Side-chain changes in a minibinder for a ParB/Sulfiredoxin domain-containing protein

The target, a ParB/Sulfiredoxin domain-containing protein from Alphaproteobacteria (possibly one domain of it): MQTLKIKRYRVPVIGLQKHVDPLKGRLWGCDAITEAEIRTAVAARQFETEAWDSASANLQGPSGRDFHIRRVAHFVESGLPNDKHSIQLDLQRQPDGSEIGVMNGNHRIAAAIVRGDAHVEALLYVWDRVDISRLLPGAVET

The starting binder, 66 residues long: MKEAIKELQEYLKDLSDAEILQLVYEKSDYLKANGIPTSNPYDTYRYLVRLKEKANGDDSPSPFDD

Here is the predicted structure of the unmutated complex.
């Protein structure tokens, strides 16, 4: 039985990108989204201000792609909120072989990538014997 | 289903978010028996956290934006 702890970290985006890439679209079931498409949506002021949650399950798949573009564009324009809507990362091996799962915050991670942010704030869900420094070099507990 | 959800909410009320994630991974049969989809553990996690928040009277906007 493993112990699980939640810790808040400032995480280098470059390091996080080695594990997760929301713009590939796999988690949303759609074709990959390009940075150019996000920037085009920003320039056209096509923003989605409504949060994605389980009630929006019908946005999974190809028909939801435009929603996800507009949601990422929203965060590119307005910035990532510094509040209780934290990015949440599960530091556990995923079925696809990656070592980090995104429990919440895929749109914000995508936006941070497009913006070129150096860091994001995240809640890390840390299982016993997980080496945070190995998985996320340069991450600092806050 | 309504009674099962209320019983689940009472079970969840005192669990931390970390304990809820552990529940999702370790007790999938229990969750399935209570009618909770378990195919995507993070969807299940987010759903259960909202049930806990509602059980504790927290009607603030969802903290989730995945």
């Amino acid at each position: 039985m493993q112990t699980l702890k939640i810790k808040r970290y400032r995480v280098p985006v470059i390091g996080l990108q080695k594990h997760v890439d929301p713009l590939k679209g796999r988690l949303w079931g759609c074709d990959a989204i390009t940075e150019a498409e996000i920037r085009t949506a920003v320039a056209a002021r096509q923003f989605e201000t409504e949060a994605w949650d389980s009630a929006s399950a019908n946005l999974q798949g190809p028909s939801g792609r435009d929603f996800h573009i507009r949601r990422v564009a929203h965060f590119v324009e307005s910035g990532l909120p510094n509040d209780k809507h934290s990015i949440q990362l599960d530091l556990q091996r995923q079925p696809d072989g990656s070592e980090i799962g995104v429990m919440n915050g895929n749109h914000r991670i995508a936006a941070a990538i497009v913006r070129g942010d150096a860091h994001v704030e995240a809640l890390l869900y840390v299982w016993d014997r997980v080496d945070i420094s190995r998985l996320l070099p340069g991450a600092v507990e806050t | 289903m309504k009674e099962a959800i209320k019983e689940l909410q009472e079970y969840l009320k005192d669990l931390s978010d970390a304990e809820i994630l552990q529940l999702v991974y370790e007790k999938s049969d229990y969750l399935k028996a209570n009618g909770i989809p378990t195919s995507n553990p993070y969807d299940t996690y987010r759903y259960l956290v909202r049930l806990k928040e509602k059980a504790n009277g927290d009607d603030s906007p969802s903290p989730f934006d995945d």

The site spans a strand surface bearing the target's Leu4, Ile6, Met103, Tyr125 and Trp127, and a more polar region around its Arg71, His85 and Asn104. Two binder helices lie against the strands, and the binder's C-terminal tail reaches the polar region.

All structures and binding outcomes here are computational estimates, and none has been measured. Each variant is compared with the reference, the best design so far, and its changes are kept only if it improves on it.

Is changing binder Asp65 to Pro expected to increase affinity? No, a decrease is expected. This tail aspartate forms a salt bridge with the target's Arg71 and hydrogen bonds with its Trp52, Asn104 and His107. Proline, lacking both a charge and a backbone NH, only rests against target Asp53.

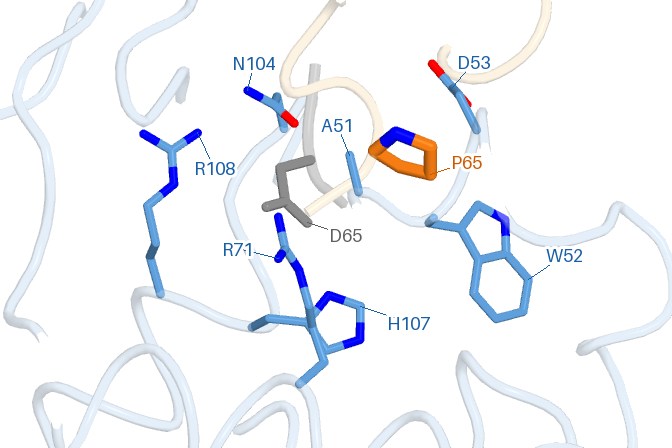
Binder Asp65 (gray) to Pro (orange), with target residues including Asp53, Arg71 and His107 in blue. In every panel, a dashed line is a polar contact in that particular model; the discussion ignores those that don't recur across predictions.

Does binder Asp65 to Ser push predicted affinity up or down? Down. Serine keeps the backbone hydrogen bond to target Asn104 but loses the other contacts, including the salt bridge. Together with the proline result, this suggests that the carboxylate itself matters.

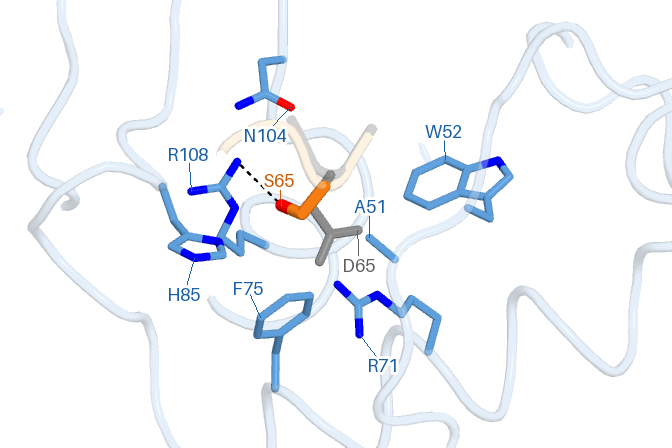
Binder Asp65 to Ser, with target Arg71, Phe75 and Asn104.

Do binder Leu21 to Asn and Gln22 to Asn improve predicted affinity? No, it drops sharply. In the reference, these helix residues cover the target's Leu4 and Trp127, and leucine also reaches its Met103 and Tyr125. Short polar side chains probably suit this greasy patch poorly, but the variant cannot be placed reliably, so its contacts are unknown.

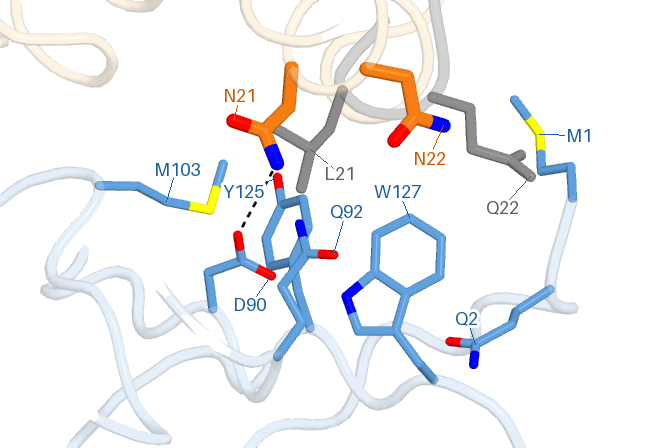
Binder Leu21 to Asn and Gln22 to Asn, with target Met103, Tyr125 and Trp127.

Are binder Ala18 to Gln and Gln22 to Ala expected to increase affinity? No, a large decrease is expected. Gln18 still touches target Leu4 and Ile6 and adds a hydrogen bond, while Ala22 loses hold of target Gln2, Leu4 and Trp127. Crowding at 18 or lost contact at 22 could be responsible.

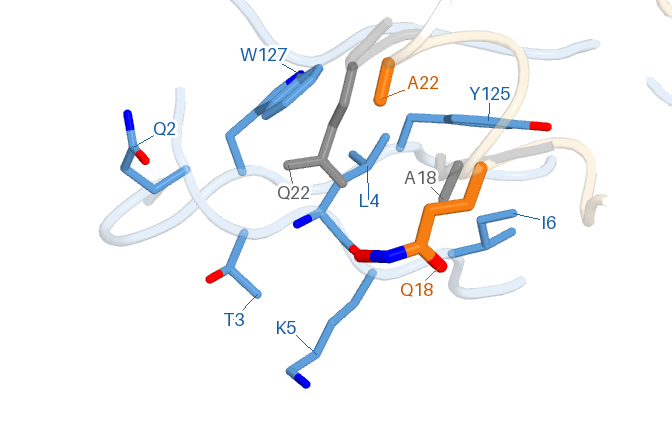
Binder Ala18 to Gln and Gln22 to Ala, with target Leu4, Ile6 and Trp127.

Which way do binder Asp17 to Pro and Glu26 to Ser push predicted affinity? Neither way, it seems. Both helix positions lie at the rim. Residue 17 grazes target Ile6 and Tyr125 before and after, and serine gives up only a faint contact with target Met1.

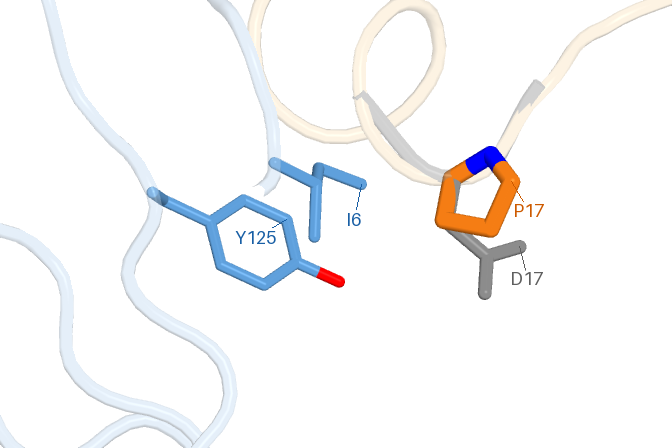
Binder Asp17 to Pro, with target Ile6 and Tyr125.

Does binder Pro37 to Lys improve predicted affinity? Yes, and this variant becomes the reference. Neither residue at this loop position holds a contact with the target. A salt bridge appears elsewhere, between binder Arg46 and target Asp53, but the contacts offer no direct explanation.

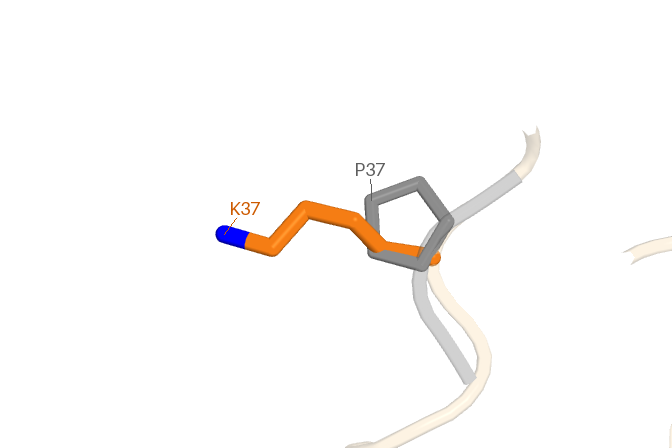
Binder Pro37 to Lys, with no target residue close enough to draw.

Is binder Tyr45 to Phe expected to increase affinity? No, little change is expected. On the second contacting helix, the ring still lies against target Met103 and Tyr125. The hydroxyl's hydrogen bond to that tyrosine is lost and appears dispensable, as does the new salt bridge from binder Arg46.

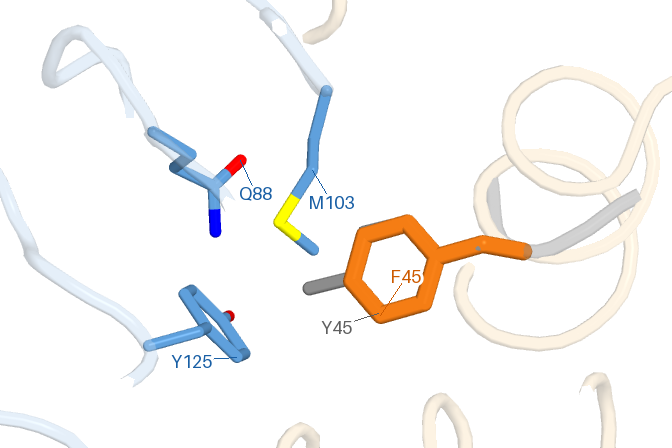
Binder Tyr45 to Phe, with target Gln88, Met103 and Tyr125.

Does binder Ala18 to Asp move predicted affinity up or down? Far down. Aspartate sits against target Leu4 and Ile6 just as alanine does. The likely cost is stripping water from a charge beside hydrocarbon side chains that cannot compensate for it.

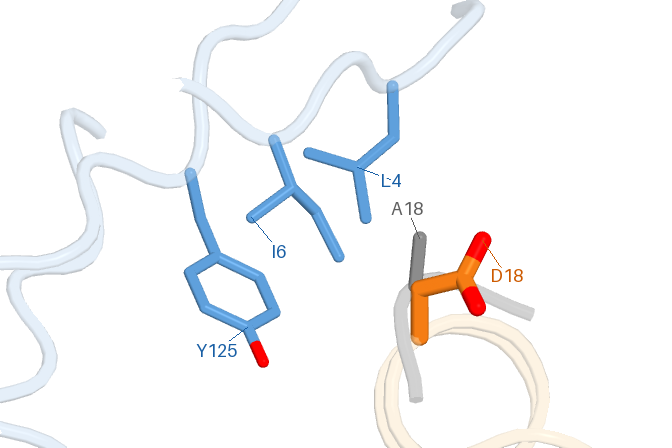
Binder Ala18 to Asp, with target Leu4, Ile6 and Tyr125.

Do binder Leu21 to Ala and Asp65 to Trp improve modelled affinity? No, it falls steeply. Alanine hardly reaches the hydrophobic patch that leucine fills. Tryptophan lies along target Ala51, Trp52 and Asp53 but forfeits the salt bridge to target Arg71. Either loss could contribute.

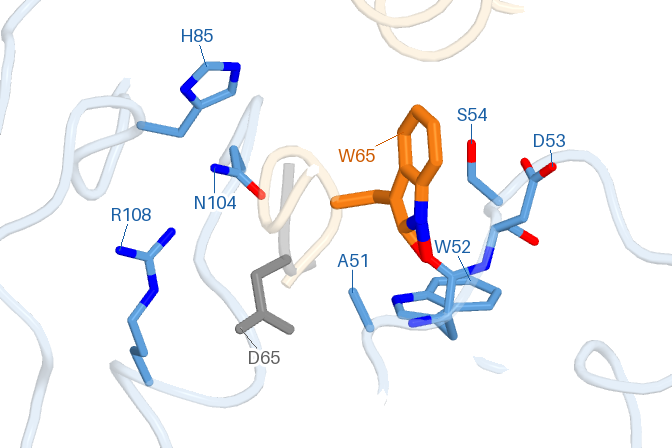
Binder Asp65 to Trp, with target Ala51, Trp52 and Asp53.

Are binder Gln22 to Arg and Arg46 to Lys expected to raise affinity? No, it is predicted to stay about level. The new residues preserve hydrogen bonds to the target backbone at Gln2 and Met103, respectively. Position 22 loses its packing, while Lys46 trades the salt bridge with target Asp53 for contact with target Asn104.

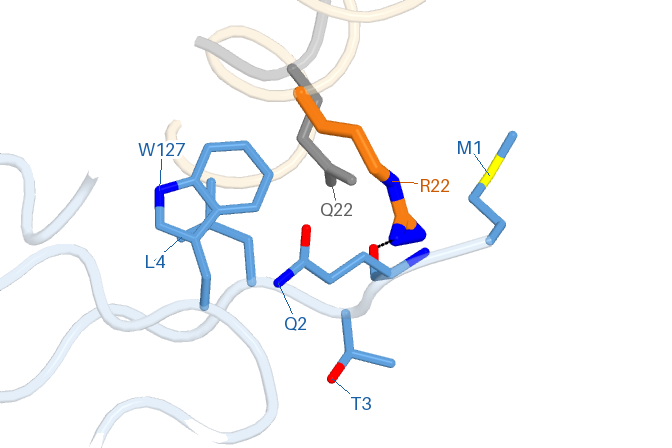
Binder Gln22 to Arg, with target Gln2, Leu4 and Trp127.

Which way does binder Phe64 to Trp push predicted affinity? Down, by a wide margin. This tail phenylalanine rests on target Asn104, and tryptophan also reaches target His85 and Gln88. However, binder Asp66 loses a backbone hydrogen bond to target Asn104, and binder Arg46 loses its salt bridge. Both losses also occur with binder Tyr45 to Phe, so a poor fit of the larger ring is a likelier cause.

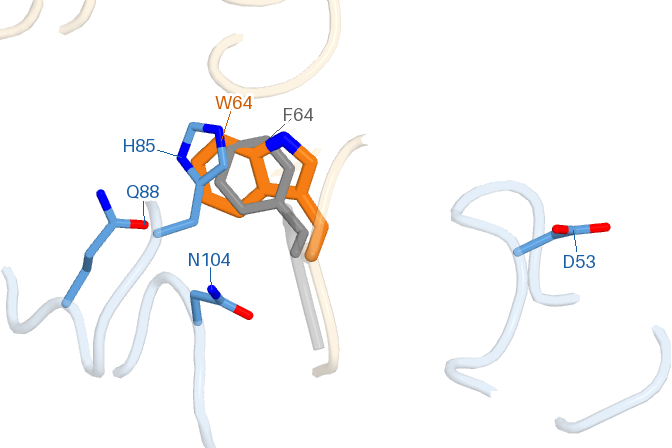
Binder Phe64 to Trp, with target His85, Gln88 and Asn104.

Does binder Pro63 to Thr improve predicted affinity? Yes, and the change joins Lys37 in the reference. Proline offers only a backbone hydrogen bond to target His85. Threonine keeps it, touches target Asp83, and bonds to the target's Lys84 backbone and to both backbone and side chain of its His85. This network probably anchors the tail.

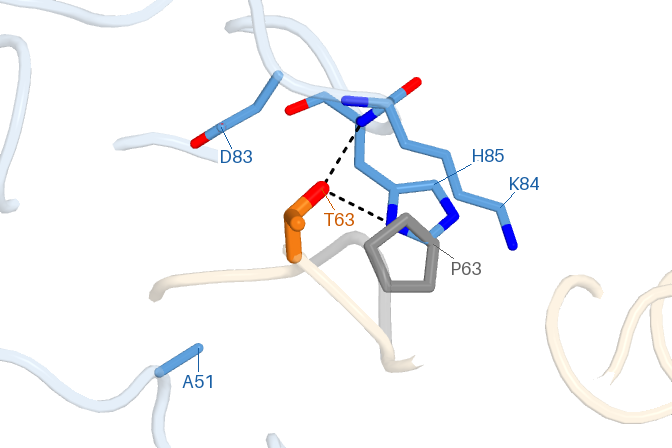
Binder Pro63 to Thr, with target Asp83, Lys84 and His85.

Are binder Asp43 to Tyr and Tyr45 to Phe expected to increase affinity? No, no real change is expected. Tyr43 settles against target Ser54 and Ala55, where aspartate scarcely reaches. On the same helix, Phe45 keeps its packing but loses hydrogen bonds to target Gln88 and Tyr125. The effects may be small or may cancel.

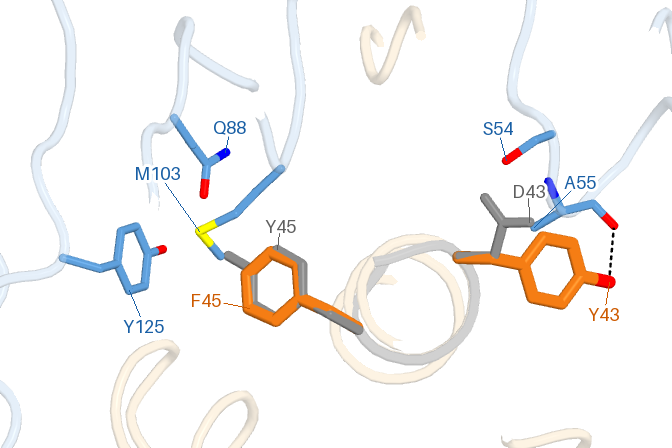
Binder Asp43 to Tyr and Tyr45 to Phe, with target Ser54, Ala55 and Tyr125.

Do binder Met1 to Ser and Gln22 to Ile push predicted affinity up or down? Up, and both enter the reference. Binder residue 1 has no lasting target contact in either form. Isoleucine gives up the hydrogen bond to target Gln2 but stays against target Leu4 and Trp127. A better hydrophobic match is plausible, though neither change is tested alone.

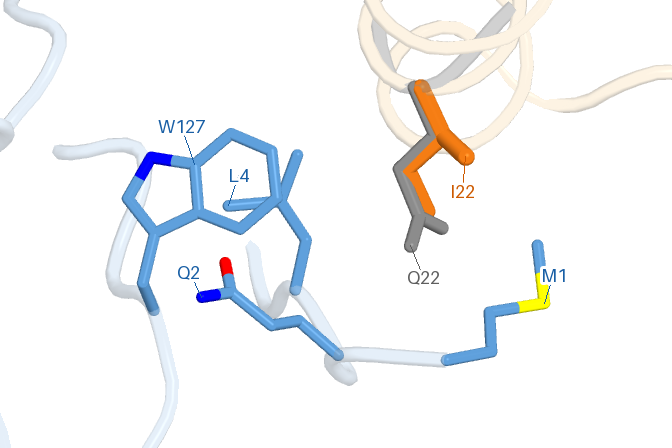
Binder Gln22 to Ile, with target Gln2, Leu4 and Trp127.

Do binder Arg50 to Tyr and Ser60 to Glu improve computed affinity? No, it drops. Replacing the helix arginine removes a positive charge near target Lys84, but replacing the loop serine removes a hydrogen bond to that lysine. Neither new residue engages the target, so lost bonding may outweigh any relief from repulsion.

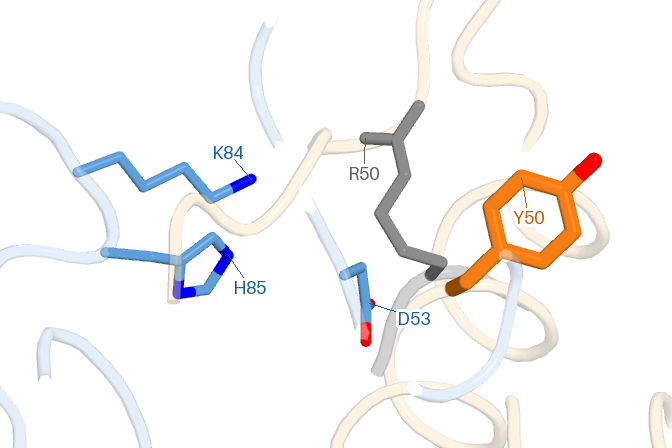
Binder Arg50 to Tyr, with target Asp53, Lys84 and His85.

Are binder Tyr25 to Ile and Tyr45 to Ser expected to increase affinity? No, about the same affinity is expected. Ile25 still meets target Trp127 but loses hydrogen bonds to target Asp90 and Gln92. Ser45 loses those to target Gln88 and Tyr125 and only brushes target Met103. The contacts do not explain why the helices tolerate such losses.

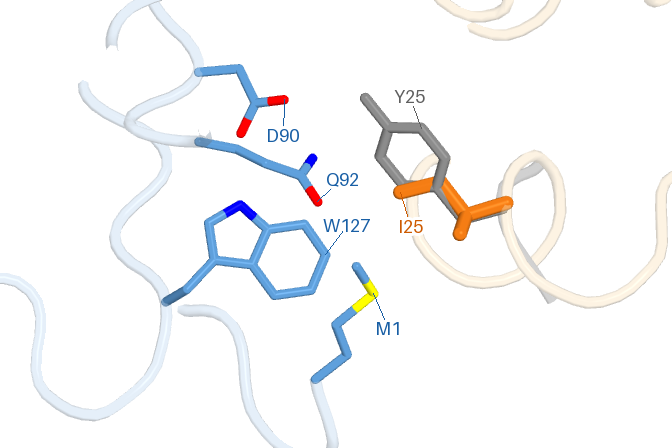
Binder Tyr25 to Ile, with target Asp90, Gln92 and Trp127.

Does binder Asp17 to Met move predicted affinity up or down? In neither direction, it seems. Methionine turns a glancing contact with target Tyr125 into closer packing, which apparently adds little at the rim.

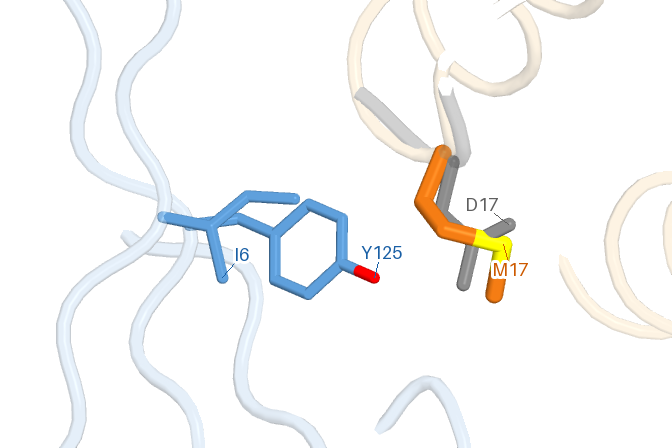
Binder Asp17 to Met, with target Ile6 and Tyr125.

Does binder Phe64 to Arg improve predicted affinity? No, it drops greatly. In this reference, phenylalanine lies against target His85 and Asn104, and its backbone bonds to that histidine. Arginine only skims target Trp52 and Asn104, and new salt bridges elsewhere do not rescue it. With the tryptophan result, this suggests a space suited to a phenyl ring.

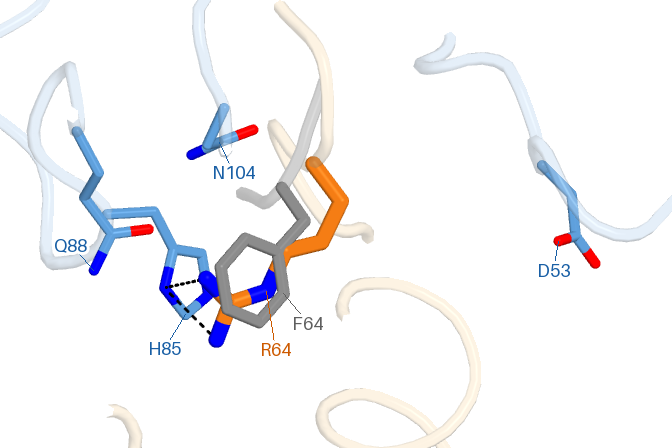
Binder Phe64 to Arg, with target Asp53, His85 and Asn104.

The best design carries Met1 to Ser, Gln22 to Ile, Pro37 to Lys and Pro63 to Thr, and is predicted to bind far better than the start: SKEAIKELQEYLKDLSDAEILILVYEKSDYLKANGIKTSNPYDTYRYLVRLKEKANGDDSPSTFDD

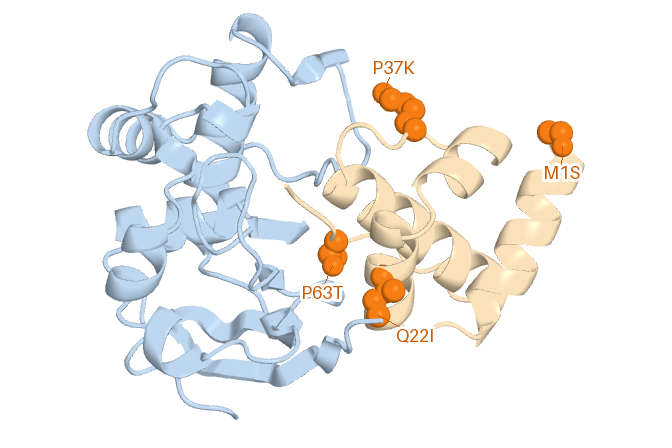
The final complex, with the target pale blue, the binder pale orange and side chains that differ from the start as orange spheres.

Against the target's hydrophobic strands, the predictions favor nonpolar binder residues: a small alanine at 18, leucine at 21 and isoleucine at 22, the last two judged only from paired changes. Binder Tyr42 bonds to target Asp90 and Gln94 but is never varied, while binder positions 17, 25 and 45 tolerate the replacements tried. Away from the interface, lysine is favored over proline at 37 for unclear reasons.

In the binder's tail, the predictions favor threonine at 63 to bond with target Lys84 and His85, phenylalanine at 64 against target His85 and Asn104, and aspartate at 65 to pair with target Arg71. They argue against a negative charge at binder position 18, shorter side chains at 21, tryptophan or arginine at 64, and loss of the carboxylate at 65.